Scientist: The target is a response regulatory domain-containing protein from Bdellovibrio: MDTSLALENQITSAVLSNMMLDTEPYRFLIVEDDMGQWPLWENIIRSAFPNAHIDWETSEAGAEALLRHSFHTEKPYDLVISDVFLDGEDTGIDLWSRYGEVSDHFVFVSSMSLSNFDALVHSARNTTDNLPFYLQKPLQVQKCKEIIQALL

The starting design is a 70-residue minibinder: QILGSVTTTFPSGDTLTFALLEGGRLRMVAEVDGKEYMNTVPVEEKDLAIKIAKIYMRDDLEALEAAANQ

Computed backbone of the complex, before any changes:
Amino acid sequence: MDTSLALENQITSAVLSNMMLDTEPYRFLIVEDDMGQWPLWENIIRSAFPNAHIDWETSEAGAEALLRHSFHTEKPYDLVISDVFLDGEDTGIDLWSRYGEVSDHFVFVSSMSLSNFDALVHSARNTTDNLPFYLQKPLQVQKCKEIIQALL
Amino acid sequence: QILGSVTTTFPSGDTLTFALLEGGRLRMVAEVDGKEYMNTVPVEEKDLAIKIAKIYMRDDLEALEAAANQ
């Protein structure tokens, strides 16, 4: 093997490795107590962002722990998607009220009417300018994908 | 805390509402096929709100375009 060719291959490999280190995948947190819905979310997210980092939780308490960890490690989630009613005593509204500012975007998904959702959000009172999004179930997969792409 | 709002009703019955809120926030509510969607953004990101509204209302906008081209 020619020494010149070996050096050229070494330089090419280093450039490719450096290019792969220049981008970090988007980070998603999905808070949904019905695990049967997790493949739907994975399909939506991965079709838009094949290399996405996705964390999954079923409860406010579990999601809160992940959001707190993401804050302490300075690796915030780009998008949190949460149902309103979750496993345990606390809701996605409680999660948003306490930790919604830790994530860049916070999206609610629910079958309830917007007026009922607004009443819950208003009652929870968030003292910050965290601005939740609301998508009423059943979801339209293609529109949901495009909304996520527009946010990021 | 709403400072002003505009609602558009499409021939389908679908609606799109933009509301300017206190604190420089723009709230968009879309009702499409009986389902409701909402997002709130800083007013500086109004182009994002419009982009999202176009995604929700795509079928309605295409229907208006088709009617206008008759």
């Amino acid at each position: 093997m020619d020494t010149s060719l070996a050096l050229e291959n070494q330089i090419t490999s280093a450039v490719l490795s450096n290019m792969m280190l220049d981008t970090e995948p988007y980070r998603f947190l999905i808070v949904e107590d019905d695990m049967g819905q997790w493949p739907l979310w994975e399909n939506i997210i991965r079709s838009a962002f094949p290399n996405a980092h996705i964390d999954w939780e079923t409860s406010e308490a579990g999601a809160e722990a992940l959001l707190r960890h993401s804050f302490h490690t300075e690796k915030p989630y780009d998008l949190v998607i949460s149902d309103v009613f979750l496993d345990g005593e606390d809701t996605g509204i409680d999660l948003w009220s306490r930790y919604g500012e830790v994530s860049d975007h916070f999206v609610f998904v629910s079958s309830m009417s917007l007026s009922n959702f607004d009443a819950l959000v208003h009652s929870a009172r968030n003292t910050t300018d965290n601005l939740p999004f609301y998508l009423q179930k059943p979801l339209q997969v293609q529109k949901c994908k495009e909304i996520i792409q527009a946010l990021l | 805390q709403i400072l002003g709002s505009v609602t558009t009703t499409f021939p389908s019955g679908d609606t799109l509402t933009f509301a300017l809120l206190e604190g420089g926030r723009l709230r968009m509510v879309a009702e499409v096929d009986g389902k409701e969607y909402m997002n709130t953004v800083p007013v500086e990101e109004k182009d994002l709100a419009i982009k999202i509204a176009k995604i929700y209302m795509r079928d309605d906008l295409e229907a208006l375009e088709a009617a206008a081209n008759q």

Where do they meet?

Colleague: The binder's fourth strand pairs with the target strand running from F133 to Q136. Its third strand reaches target L114, D118 and L131, and its helix lies against target K143, E146, I147 and A150. Residues numbered above 100 are always the target's. Every structure and outcome here is a computer prediction, not a measurement.

Scientist: Call the best design so far the parent sequence. Does M38N+R58K leave it binding better or worse?

Colleague: Far worse, by prediction. Binder M38 rests against target L114 and Y134, and binder R58 forms a salt bridge with E146. The variant has no reliable placement. Putting a polar amide at a hydrophobic contact may hurt, but so may shortening the charged side chain.

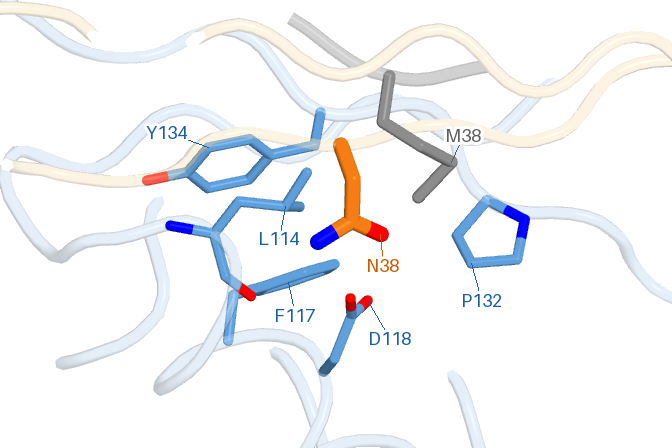
M38N overlaid on the parent pose near target L114 and Y134, with the old side chain gray, the new one orange and target residues blue. Here and below, any dashes link polar atoms that lie close in one sampled model; the text follows the consensus of the predictions, so the two can differ.

Scientist: Does K35E+N39L sacrifice binding strength?

Colleague: Yes, a great deal of predicted strength. On the pairing strand, binder K35 touches target P138 and N39 touches F133. With the variant's position uncertain, contacts cannot tell us whether the charge reversal or the lost amide matters more.

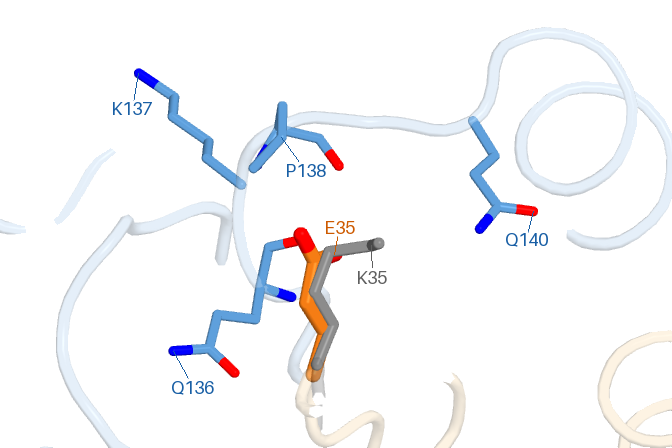
K35E overlaid on the parent pose beside target Q136, K137 and P138.

Scientist: After R27A+R58Q, how well does this binder bind?

Colleague: Much less well, the model predicts, and it finds no convincing complex. Binder R27 and R58 form salt bridges with target D118 and E146 respectively. Both replacements are neutral, so losing that charge pairing is a likely cause.

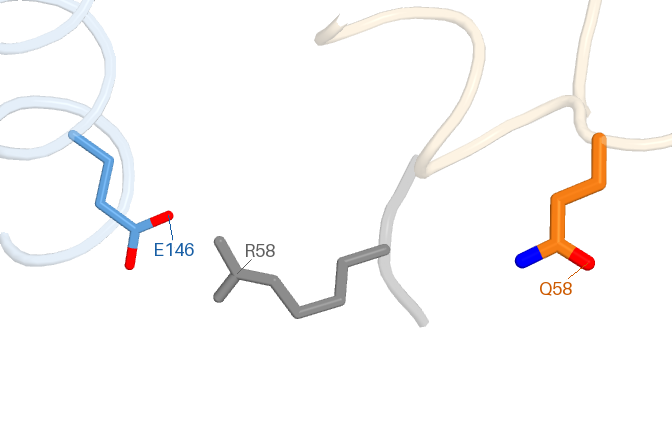
R58Q overlaid on the parent pose beside target E146.

Scientist: In your opinion, does K51R+Y56L push affinity up or down?

Colleague: Sharply up in the prediction, and this becomes the parent sequence. In the binder's helix, R51 meets target A150 as lysine did. L56 keeps the I147 contact and the backbone hydrogen bond to K143, but gives up tyrosine's contact with L135. A smaller side chain may seat the helix better, though this design alone cannot apportion credit.

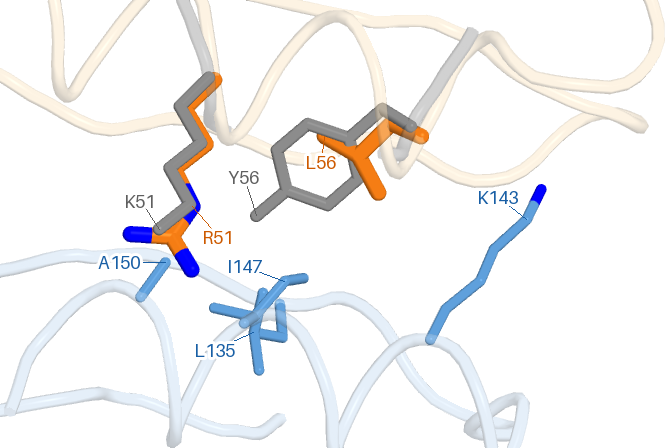
Y56L and K51R with target L135, K143, I147 and A150.

Scientist: Does the M38F+R51G variant hold the target more tightly?

Colleague: Seemingly not; its modelled grip loosens greatly, with no dependable arrangement left. Binder M38 fits among target L114, F117 and Y134, where a rigid ring may be awkward. Glycine at 51 removes the side chain touching A150 and may also destabilize the binder's helix.

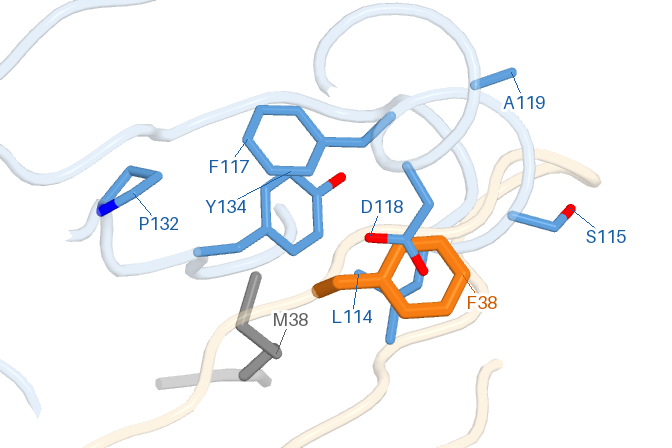
M38F overlaid on the parent pose among target L114, F117 and Y134.

Scientist: Frankly, is M38G+V41T bad news for binding?

Colleague: Yes, predicted binding suffers badly. Binder G38 keeps the backbone hydrogen bond with target Y134 but loses methionine's packing, and T41 loses valine's contact with F133. Binder R25 also leaves L131, and I52 leaves I147. Strand pairing seems to need hydrophobic support.

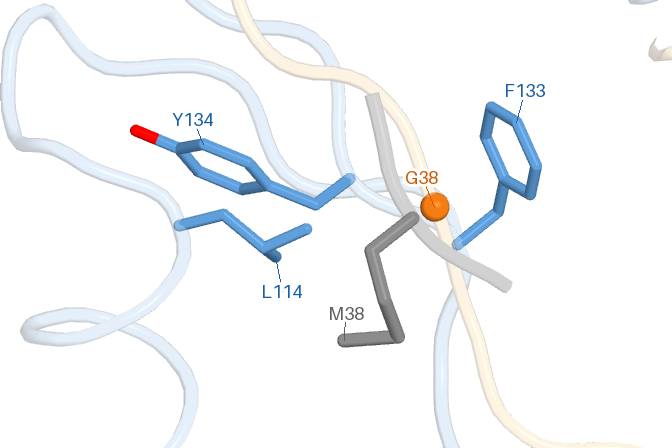
M38G near target L114, F133 and Y134, with the old binder overlaid on the new pose.

Scientist: Tell me whether R51H+I55V makes binding better or worse.

Colleague: The prediction is much worse, without a trustworthy bound structure. Binder I55 spans target K143, E146 and I147, while R51 reaches A150. Both replacements are shorter and may leave the two helices poorly packed.

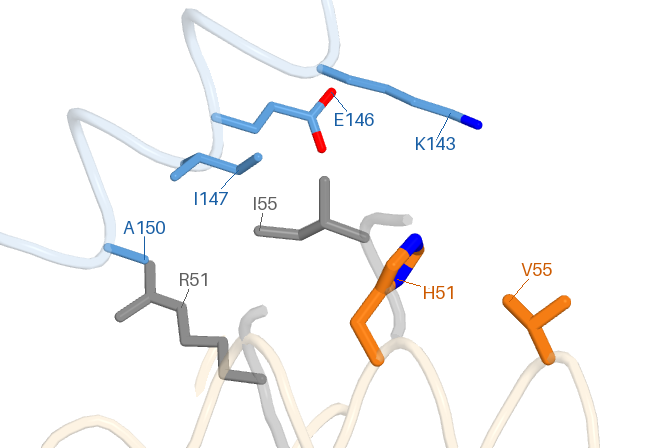
I55V and R51H overlaid on the parent pose against target K143, E146, I147 and A150.

Scientist: Does E36Y+L56M cost binding strength?

Colleague: Yes, the computed loss is large. Binder E36 lies against target L114 and hydrogen bonds to its backbone, which a bulky tyrosine may not manage. Methionine at 56 could also fit I147 less well than leucine. The new contacts are too uncertain to say.

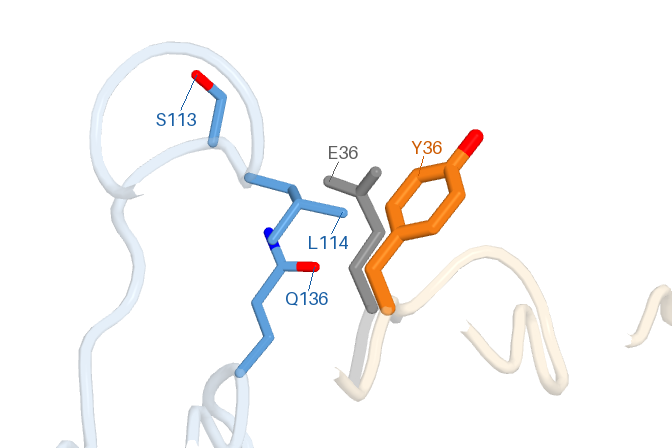
E36Y with target S113, L114 and Q136.

Scientist: How well does it bind with E36R+I52T?

Colleague: Probably far less well, as the model cannot settle on a placement. Arginine reverses the binder's charge beside target L114. Threonine puts a smaller, polar group where binder I52 meets the hydrophobic F133 and I147. Either could be responsible.

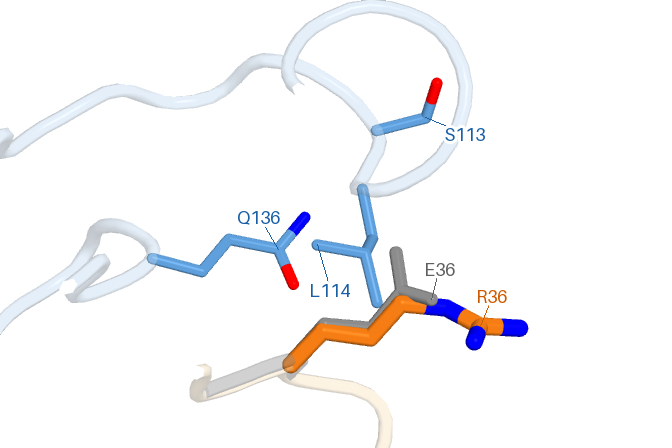
E36R with target S113, L114 and Q136.

Scientist: Which way does L48F move affinity?

Colleague: Up, by prediction, and it joins the parent sequence. Binder F48 keeps leucine's contacts with target A150 and L151 and also reaches F133. Binder M38 gains a contact with P132, and T40 a backbone hydrogen bond to it. The larger ring plausibly fills space between the target's helix and strand, helping the strand pairing extend.

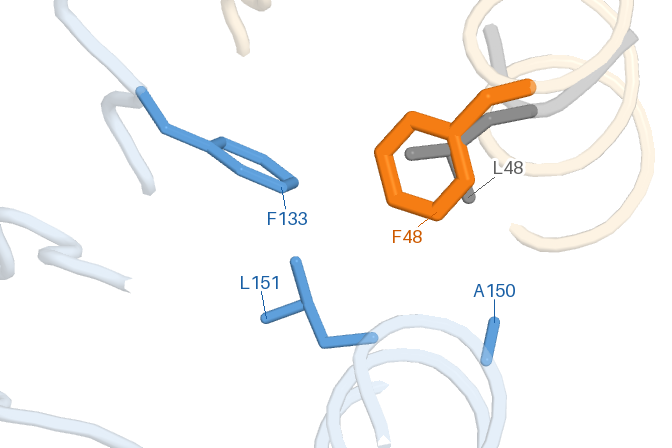
L48F with target F133, A150 and L151.

Scientist: Does R25K+Y37D give a tighter hold?

Colleague: Seemingly yes; the modelled hold improves, and both substitutions carry forward. Binder K25 still touches target L131. D37 stays against L135 and adds a hydrogen bond to the backbone of Q136, while binder E36 loses its hydrogen bond to L114 and its backbone pairing with Q136. The new bond may outweigh those losses, but neither substitution is isolated.

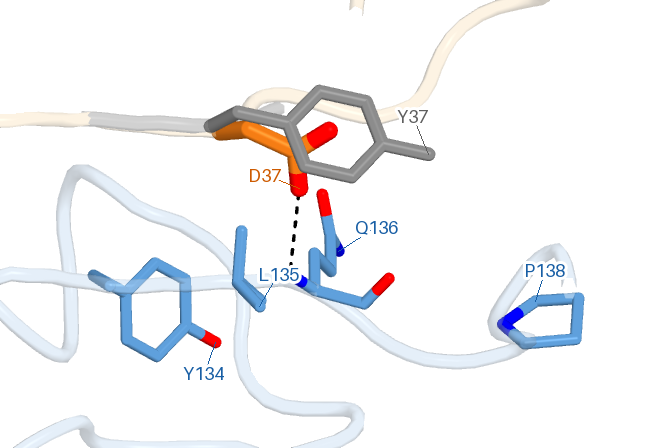
Y37D with target Y134, L135, Q136 and P138.

Scientist: Plainly put, does R51T+L56Q spell trouble?

Colleague: Yes, expected binding falls steeply and no clear complex emerges. Glutamine brings a polar amide to where binder L56 meets target I147. Threonine, opposite A150, is shorter than arginine and less suited to a helix. Both may contribute.

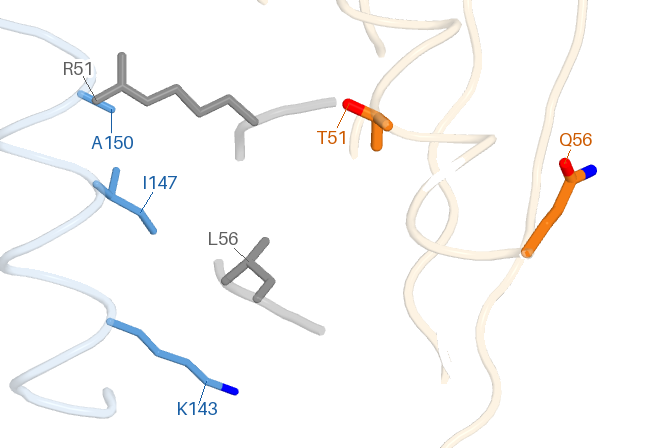
L56Q and R51T overlaid on the parent pose near target K143, I147 and A150.

Scientist: Is binding better or worse with I52A+R58Y?

Colleague: Far worse in the model, which leaves the docking unresolved. Alanine probably leaves a gap where binder I52 contacts target F133 and I147, and tyrosine cannot reproduce the salt bridge from R58 to E146.

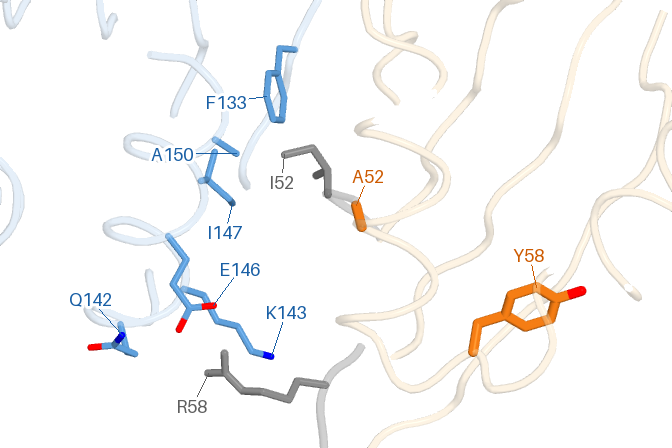
I52A and R58Y overlaid on the parent pose near target F133, E146 and I147.

Scientist: Does V41K give up any strength?

Colleague: Yes, predicted strength drops heavily. Binder V41 only grazes target L131, and the variant cannot be placed reliably, so direct contacts hardly explain it. Perhaps a long, charged side chain is unwelcome near the target's hydrophobic L131 and F133.

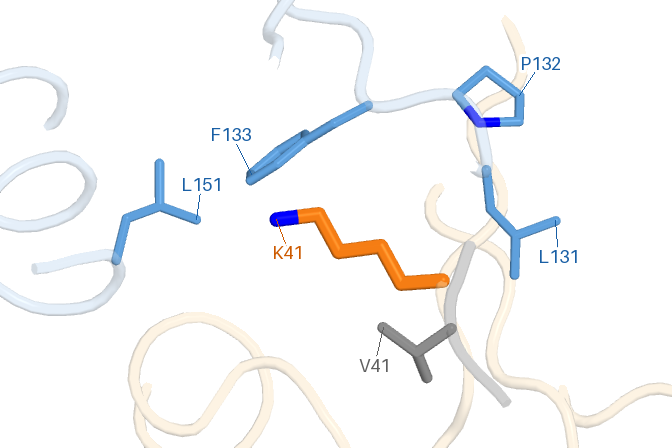
V41K overlaid on the parent pose near target L131, F133 and L151.

Scientist: After K25L+V41I, how does binding fare?

Colleague: It is expected to be much weaker. Binder L25 fails to keep lysine's contact with target L131, which I41 only brushes, as valine did. The binder shifts, and its T40 stops packing against L131 too. Shorter reach at 25 or extra bulk at 41 could be the trigger.

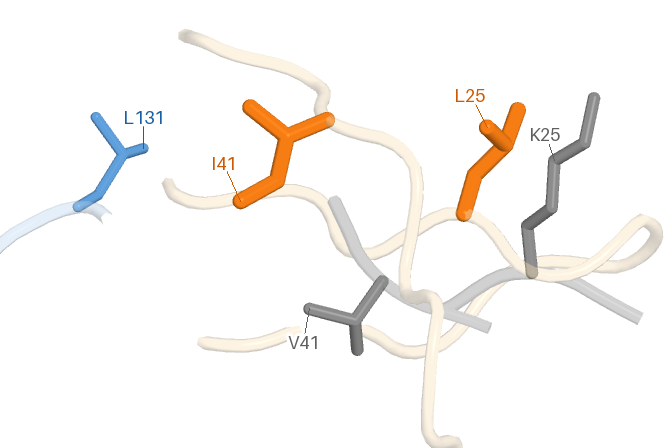
K25L and V41I near target L131, with the old binder overlaid on the new pose.

Scientist: Would you say R51K raises or lowers affinity?

Colleague: Neither, it seems; predicted affinity is about equal, and the parent sequence keeps R51. Both side chains touch target A150, suggesting that either long, positive residue serves.

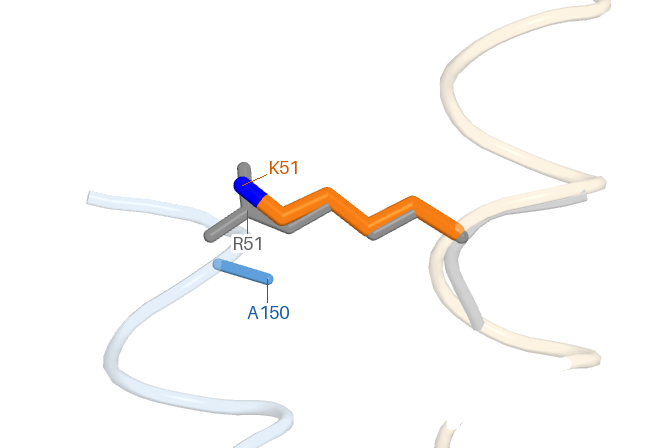
R51K with target A150.

Scientist: Does the E36L+L56E variant grip more firmly?

Colleague: Seemingly not; its computed grip is far looser and its position doubtful. Leucine removes the binder's charge beside target L114, while glutamate puts one against the hydrophobic I147. Burying that charge could be costly, though the effects cannot be separated.

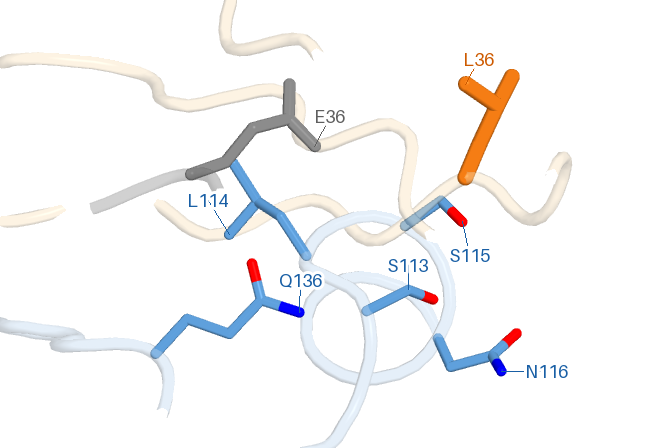
E36L overlaid on the parent pose near target S113, L114 and Q136.

Scientist: Honestly, is L56Y bad news?

Colleague: Yes, predicted binding suffers greatly. Binder L56 sits against target I147 with a backbone hydrogen bond to K143, and restoring tyrosine leaves no credible complex, perhaps through crowding. Since reversing K51R changes little, Y56L probably explains that pair's gain, although both reversals come in a later parent sequence.

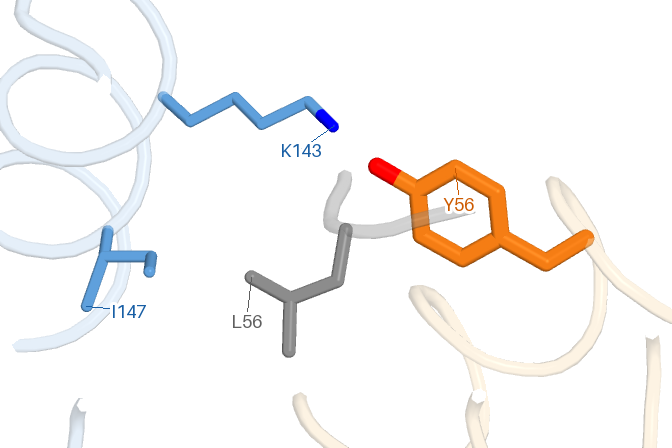
L56Y overlaid on the parent pose near target K143 and I147.

Scientist: Which design is best overall?

Colleague: The one carrying R25K+Y37D+L48F+K51R+Y56L, which has a confidently modelled interface and is predicted to bind far better than the start: QILGSVTTTFPSGDTLTFALLEGGKLRMVAEVDGKEDMNTVPVEEKDFAIRIAKILMRDDLEALEAAANQ

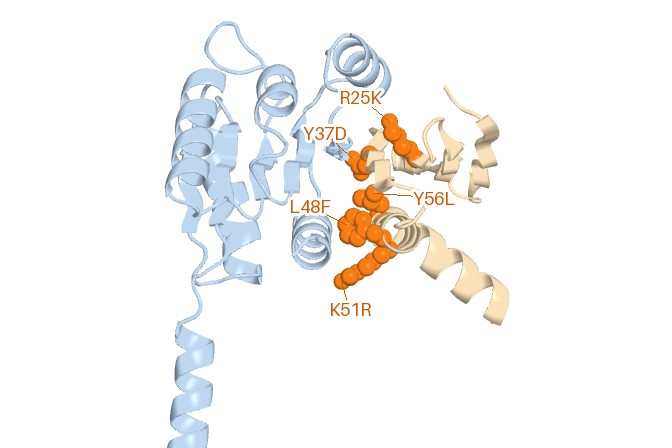
The final complex, with the target pale blue, the binder pale orange and side chains that differ from the start as orange spheres.

Scientist: So what does this target want from a binder?

Colleague: The predictions favor a binder strand hydrogen bonded along target P132, Y134 and Q136, with closely fitted hydrophobic packing beside it. The clearest evidence is in the binder's helix: phenylalanine at 48 to reach target F133, A150 and L151, and leucine rather than tyrosine at 56 against I147. At 51, arginine and lysine look interchangeable.

Other preferences rest on paired substitutions and are less certain. They point to a flexible, hydrophobic methionine at 38 among target L114, F117 and Y134, isoleucines at 52 and 55 against the target helix, and arginines at 27 and 58 facing D118 and E146. They also favor keeping binder E36, and taking K25 together with the hydrogen-bonding D37.

The predictions argue against lysine at 41 and tyrosine at 56. More tentatively, they argue against polar residues at 56, smaller side chains at 52 or 55, a tiny, polar or aromatic residue at 38, and removing the salt bridges.